# Antibody Fv design against a cysteine-rich CPCC domain-containing protein

Target, a cysteine-rich CPCC domain-containing protein from Bacillota: MNSKVRCPVCGTEFKGGSFDDCPYCDWTYEFDDYTGMENDTDGVNPISLNQAKKLFSEGKNIWGDPLPPRK

Starting Fv, numbered sequentially along each chain: VH: QVQLVQSGAEVKKPGASVKVSCKASGYARTPKVIHWVRQAPGQGLEYMGWINTYSGRTNYAQKFQGRVTMTRDTSISTVYMEVRRLRSDDTAVYYCATINSGDHVWGQGTLVTVSS VL: DIVMTQSPSSLSASVGDRVTITCRASQNINNDLHWYQHEPGKAPKLLIYAVDDLAGGVTSRFSGSGSGTDFTLTISTLQPEDFATYYCLQNYNNLFTFGGGTKVDIK

The two are predicted to dock like this:
Amino acid sequence: MNSKVRCPVCGTEFKGGSFDDCPYCDWTYEFDDYTGMENDTDGVNPISLNQAKKLFSEGKNIWGDPLPPRK
Amino acid sequence: QVQLVQSGAEVKKPGASVKVSCKASGYARTPKVIHWVRQAPGQGLEYMGWINTYSGRTNYAQKFQGRVTMTRDTSISTVYMEVRRLRSDDTAVYYCATINSGDHVWGQGTLVTVSS
Amino acid sequence: DIVMTQSPSSLSASVGDRVTITCRASQNINNDLHWYQHEPGKAPKLLIYAVDDLAGGVTSRFSGSGSGTDFTLTISTLQPEDFATYYCLQNYNNLFTFGGGTKVDIK
């Protein structure tokens, strides 16, 4: 429990911390609060949080590939 | 099968620069971030910084700010780390690495020797 | 910068001993704490990631614990191949810092 994080793109909870990849959408976790940084492209991901959320709303991971099956 | 392959050992004089390459091989996608770490003889591991291989964004440890430059060439899945104004205490083995959940991969290391 | 204070800096132990190594962070780093084993002439080897998650292929003799600022690596029954130097690494908030290392020598 204490080592779980929540992906800010897709909401998936996974064991890990900073620099760990979300197993569903492949977003690399950085920190909990993106307030004011939602369009920033200078983090560890290839795209911004808002760009990743848009792809997710289209059923795609951060690379634009179809999301894997849940469970 | 996935690996990080570094350029060969270098011998340099004080005041010179050195540029070490690190090629990501066997990956379906180039790792998002490559890290650089060094170890001087008889010393502990020392973190230097990271580069985002897609954007070119860098983050350097404070000790190296101003002397280290990291760059990438996405066409050949390669990052470079350059140390300028070398001193004898920059003698070390330099490693590139990926550092994330259970999938940590390290290059073989590059010995850089700085001597007059 | 976040300072990682690792202790002890060295220790001597016998095969079969229980060994405990600690890292203390200068501020809360949540669970962004990893443990590496390092042998001369080789690249560092990940043992434990995210405080207590055993890396693939690593024997269950290694375990990690702690949270926030105080973290512990434990080797339950020291084996000949465990004589090496151990480092903690923190990566909270995109900042990376190694502890000073703990050399484990044969007694």

All structures and binding effects described here were computed, and none has been tested experimentally.

## CDR-H1

The VH R29H/K32P candidate was predicted to bind more strongly than the starting design. VH His29 stayed against target Trp63 and replaced the arginine's salt bridge to target Asp65 with a hydrogen bond. VH Lys32 had formed salt bridges to target Asp21 and Asp26 and hydrogen bonds to Thr28 and the Asp26 backbone. Proline gave these up, remained against target Pro46 and Trp63, and added Asn45. A rigid, nonpolar ring may suit this patch, though neither substitution was tested alone. The pair became the current lead.

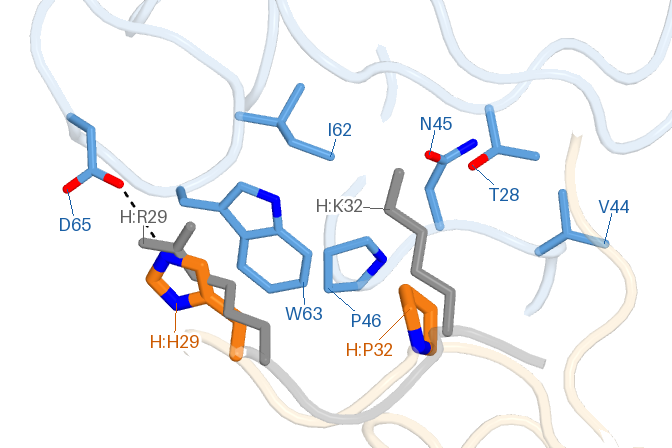
VH R29H/K32P near target Pro46, Trp63 and Asp65, with old side chains gray, new ones orange and target residues blue. These views use one predicted model apiece and draw its polar contacts as dashes; only those that persist from model to model count as bonds in the text.

## CDR-L3 and CDR-L1

With VL N94E, the modeled hold on the target was neither tighter nor looser. The asparagine had rested on target Phe19, whereas the glutamate lost that contact and sat near the like-charged target Glu30. The contacts do not explain why this was tolerated, and the current lead stayed unchanged.

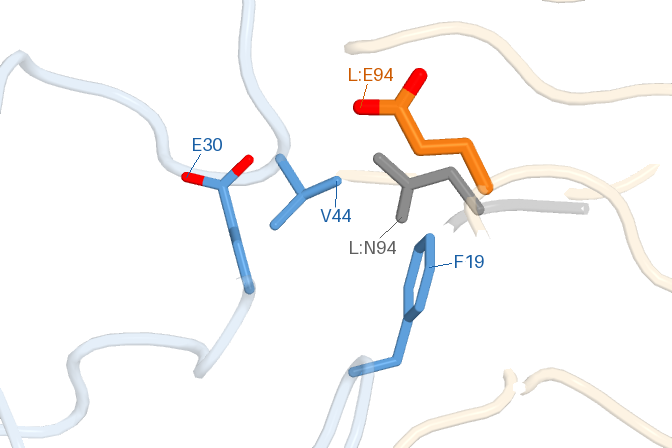
VL N94E beside target Phe19 and Glu30.

VL N31I seemed to help binding in the prediction. A hydrogen bond to target Ser3 gave way to broader packing against target Met1, Ser3, Lys15 and Gly16, suggesting that a branched hydrocarbon filled this space better. Nearby, the backbones of VL Ala50 and VL Asn94 gained hydrogen bonds to target Lys15 and Ser18, respectively, while VL Asp32 left Ser18 and lay near target Asp20. Isoleucine was carried into the current lead.

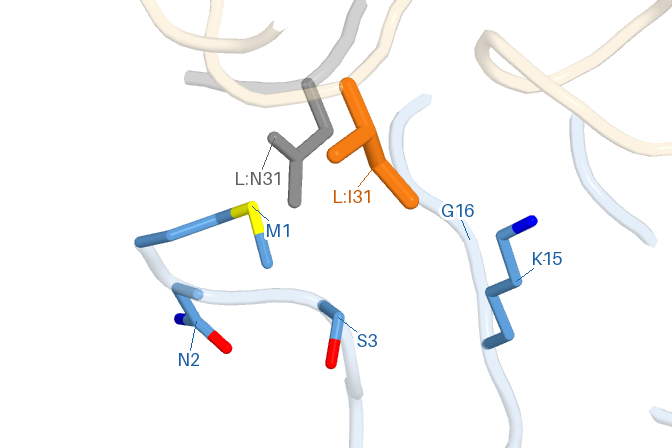
VL N31I among target Met1, Ser3, Lys15 and Gly16.

## The loops around target Phe19 and Asp20

The candidate combining VH S55M/S101N and VL Y92R was a weaker predicted binder than the current lead. VH Met55 reached target Thr41, and the VL Arg92 backbone bonded to target Ser18, where the old residues had made only glancing contact. In CDR-H3, VH Asn101 kept the serine's hydrogen bonds to target Asp20 and Asp21 but lost its main-chain bond to Phe19. That loss may have contributed, although the three effects could not be separated.

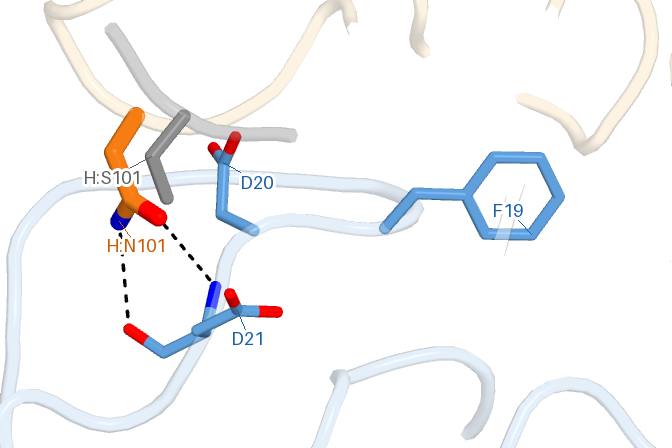
VH S101N beside target Phe19, Asp20 and Asp21.

VH W50E with VL N94S made the computed hold far looser. VH Trp50 in CDR-H2 had covered target Phe19 and Val44, but glutamate found no stable partner. VL Ser94 only grazed Phe19, and VH Val33 and VH His35 also lost their packing on that ring. Replacing a broad aromatic surface with a charge probably dismantled this hydrophobic cluster, though the serine may have shared in the cost.

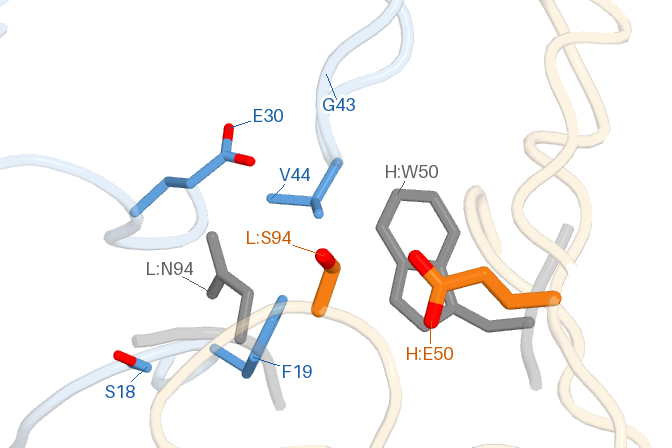
VH W50E and VL N94S around target Phe19 and Val44.

VH S101I with VL D32N/N94E appeared to hurt predicted binding. VH Ile101 contacted target Asp20 but lacked the serine's bonds to the Phe19 and Asp21 backbones. VL Asn32 removed a negative charge near target Asp20 and bonded to the Gly16 backbone, while VL Glu94 stayed on target Phe19 and brought a negative charge toward Glu30. Any electrostatic relief from the asparagine was apparently outweighed.

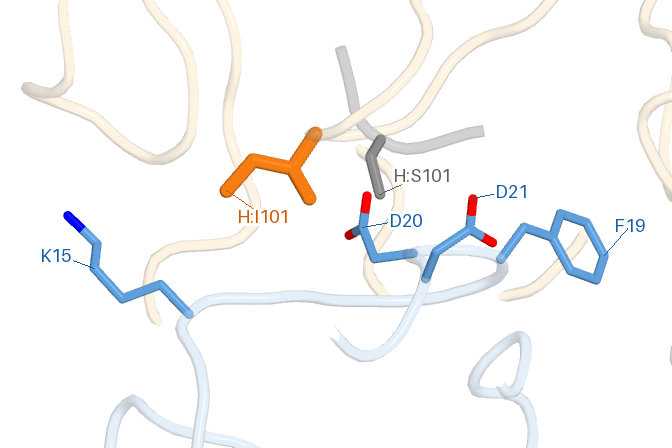
VH S101I near target Phe19, Asp20 and Asp21.

The candidate carrying VH S101T and VL I31G/D52E was expected to bind far more weakly than the current lead. VH Thr101 added a hydrogen bond to target Asp20 but lost the main-chain bond to Phe19. VL Gly31 surrendered nearly all of the isoleucine's packing. In CDR-L2, VL Glu52 lay against target Met1 and no longer formed the aspartate's salt bridge to Lys15, so conserving the charge did not conserve the interaction. Any of these losses could have mattered.

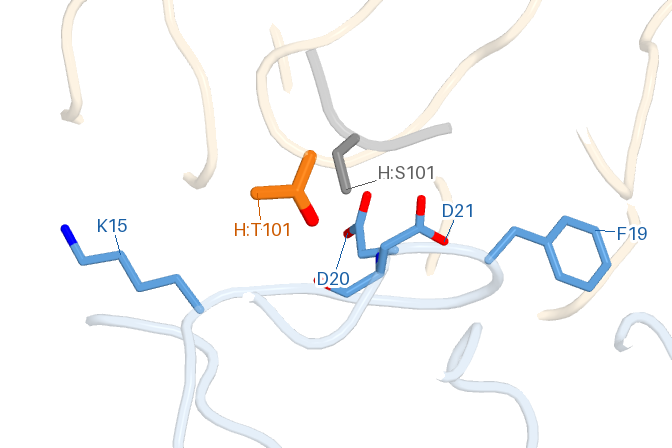
VH S101T beside target Phe19, Asp20 and Asp21.

VH S101I alone loosened the modeled hold greatly. Isoleucine lay against target Asp20 with none of the serine's hydrogen bonds to Phe19, Asp20 or Asp21, and VL Asn94 lost its bond to target Ser18. Every larger residue tried at VH position 101 had lost the Phe19 backbone bond, suggesting that a small side chain let CDR-H3 settle closely against this strand.

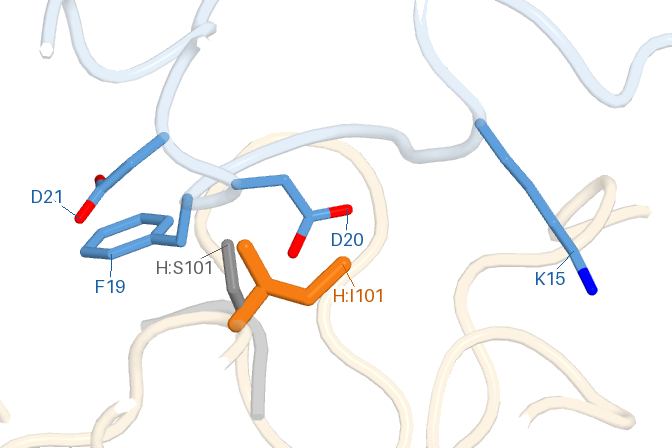
VH S101I with target Lys15, Phe19, Asp20 and Asp21.

## The loops facing the target's acidic side chains

VL N30R/D32N seemed not to matter for predicted binding. VL Asn30 had lacked a stable partner, and arginine merely brushed target Asn2, Lys4, Val5 and Asp32. VL Asn32 removed the like-charge pairing with target Asp20 and bonded to the Ser18 backbone. These plausible local gains produced no net advantage, and the pair was not adopted.

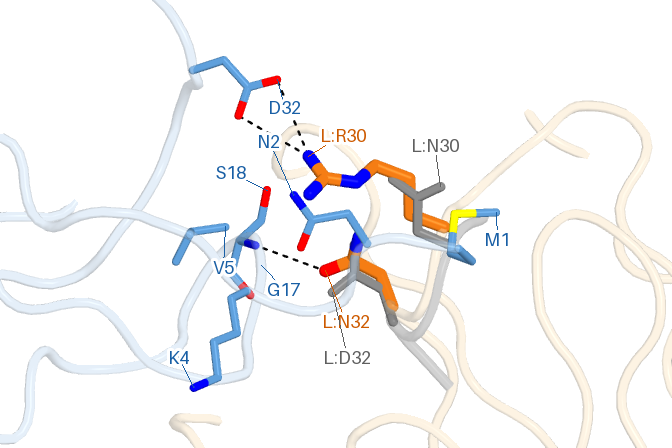
VL N30R/D32N near target Asn2, Lys4, Ser18 and Asp32.

The VH N100D candidate was a far weaker binder than the current lead in the prediction. Asparagine had hydrogen-bonded to target Asp21 and packed against it. Aspartate has almost the same shape but lacks the amide donor, and it probably repelled that carboxylate. The backbone bonds from VH Ser101 to target Phe19 and from VL Asn94 to target Ser18 also disappeared.

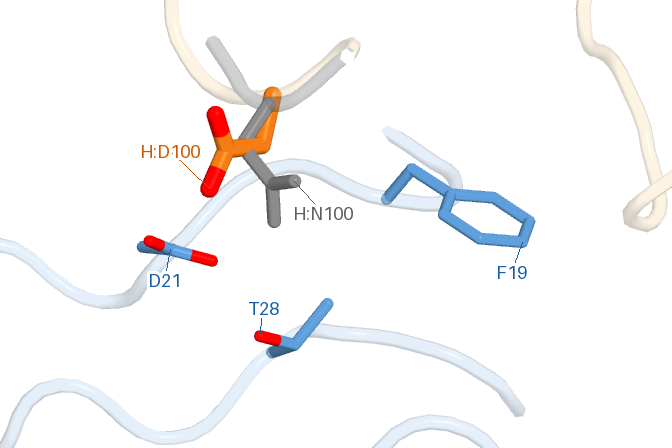
VH N100D facing target Asp21, with Phe19 and Thr28 nearby.

VL N94E, now on the lead containing VL Ile31, left the computed hold about the same. Glutamate lost the backbone bond to target Ser18 and again approached Glu30, but this time it kept the packing on Phe19. The position thus appeared to tolerate an acid without benefiting from it.

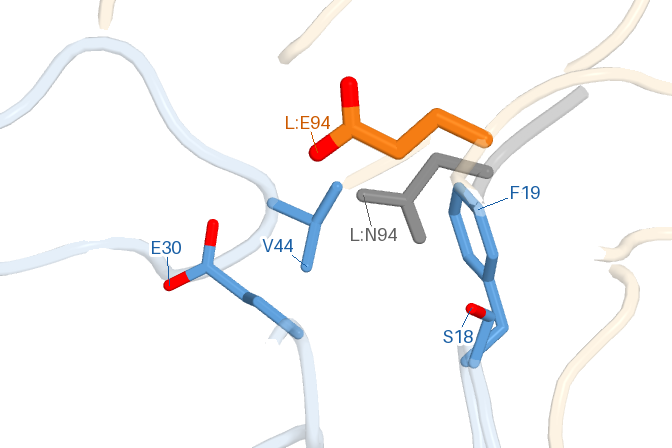
VL N94E among target Ser18, Phe19 and Glu30.

VH N100K seemed to hurt binding in the model. Lysine replaced the asparagine's hydrogen bond to target Asp21 with a salt bridge. However, VH Ser101 lost its backbone bonds to target Phe19 and Asp20, and VL Asn94 lost its bond to target Ser18. The longer side chain may have won its charge pair at the expense of the neighboring fit.

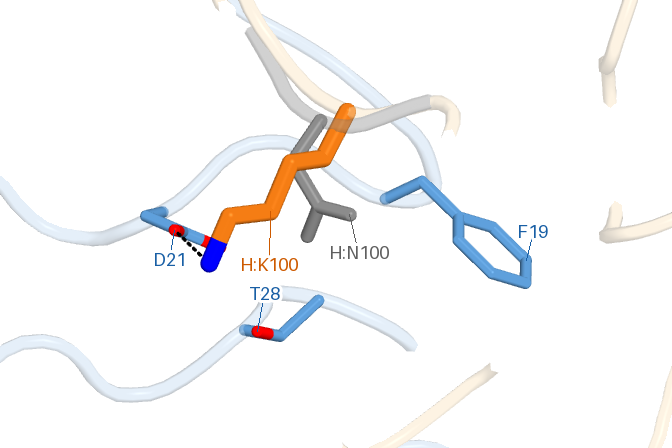
VH N100K beside target Phe19, Asp21 and Thr28.

The candidate with VH N100K/S101I and VL N94E was predicted to bind far more weakly than the current lead. VH Lys100 again paired with target Asp21, but VH Ile101 lacked the serine's bonds to the Phe19 and Asp21 backbones. VL Glu94 lost the bond to target Ser18 and sat near Glu30. The result was consistent with the cost of each VH substitution alone.

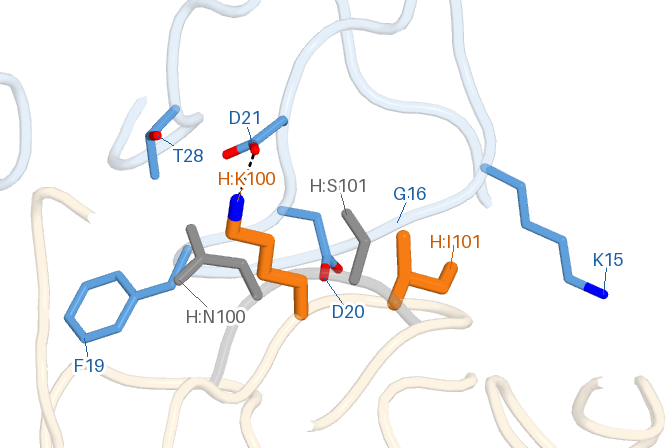
VH N100K/S101I near target Phe19, Asp20 and Asp21.

## The heavy-chain loops and CDR-L1

VH N52A/N100K with VL D32N tightened the modeled hold. VH Ala52 exchanged hydrogen bonds to the target Gly43 and Asn45 backbones for packing on Val44, while VH Ser55 gained contact with target Asp42 and a bond to the Gly43 backbone. VH Lys100 formed its salt bridge to target Asp21, and VL Asn32 removed the charge near target Asp20. VH Pro32 shifted from target Asn45 and Pro46 to Thr28, and VH His29 lost its bond to target Asp65.

Since lysine alone had been unfavorable, its partners may have allowed a fit that accommodated it. Neither was tested alone, so the gain belonged to the combination, which became the current lead.

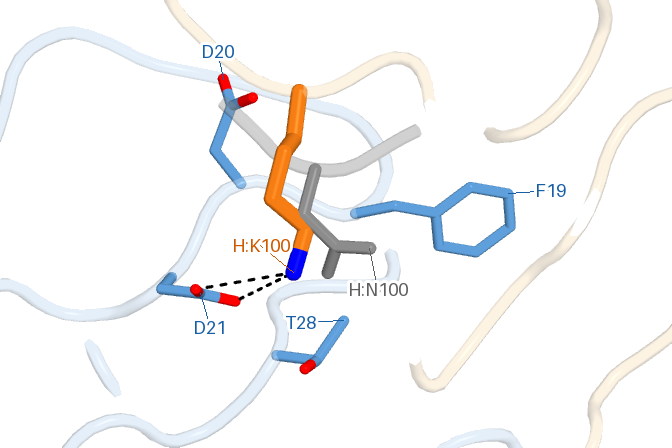
VH N100K with target Phe19, Asp20, Asp21 and Thr28.

VH H29R/K100T with VL N30R appeared to weaken predicted binding. VH Arg29 restored the salt bridge to target Asp65, but VH Thr100 gave up the one to Asp21 and only skimmed Phe19 and Asp20. VL Arg30 lost the bond that asparagine had made to the target Asn2 backbone in this lead. Light-chain contacts with target Lys15, Ser18 and Phe31 also thinned. The recovered charge pair apparently could not offset these losses.

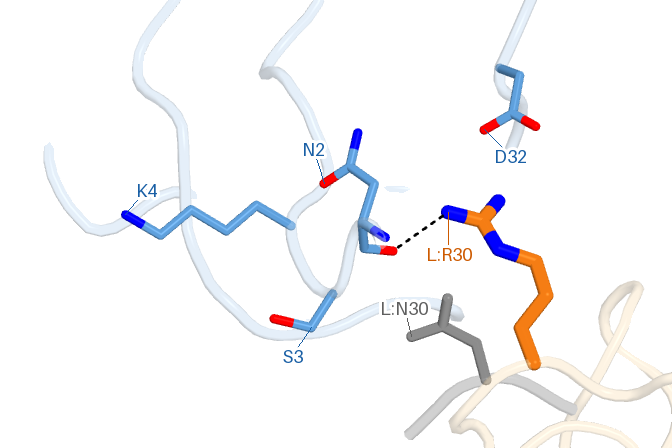
VL N30R near target Asn2 and Asp32.

## The interface as a whole

The best design carried VH R29H/K32P/N52A/N100K and VL N31I/D32N. It was predicted to bind far better than the starting Fv, with a confidently modeled interface.

Final sequence: VH: QVQLVQSGAEVKKPGASVKVSCKASGYAHTPPVIHWVRQAPGQGLEYMGWIATYSGRTNYAQKFQGRVTMTRDTSISTVYMEVRRLRSDDTAVYYCATIKSGDHVWGQGTLVTVSS VL: DIVMTQSPSSLSASVGDRVTITCRASQNININLHWYQHEPGKAPKLLIYAVDDLAGGVTSRFSGSGSGTDFTLTISTLQPEDFATYYCLQNYNNLFTFGGGTKVDIK

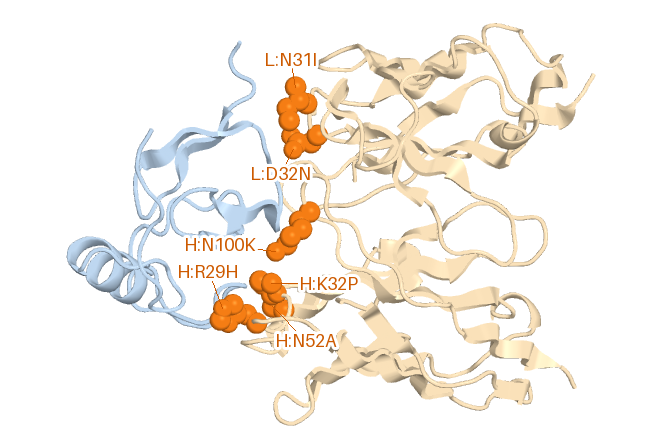
The final complex, with the target pale blue, the binder pale orange and side chains that differ from the start shown as orange spheres.

The predictions favored an aromatic and nonpolar cradle for target Phe19 and Val44, built from VH Val33, His35, Trp50 and Ala52 together with VL Phe96. VH His29 and Tyr54 covered target Trp63, with proline at VH position 32 alongside. On the light chain, they favored isoleucine at position 31 near target Ser3, and retained aspartates at 52 and 53 paired with target Lys15. VL Asn91 and Asn94 supplied hydrogen bonds to target Ser18.

Against target Asp20 and Asp21, the models preferred a small serine at VH position 101 and a hydrogen-bond donor at VH position 100. That donor could be asparagine, or lysine when accompanied by VH Ala52 and VL Asn32.

The clearest things to avoid were an acid at VH position 100 and isoleucine at VH position 101. Candidates that removed VH Trp50, or stripped VL Ile31 while lengthening VL Asp52, also fared much worse, though always with other substitutions present. A new salt bridge was not enough to improve predicted binding when the surrounding packing and backbone hydrogen bonds were lost.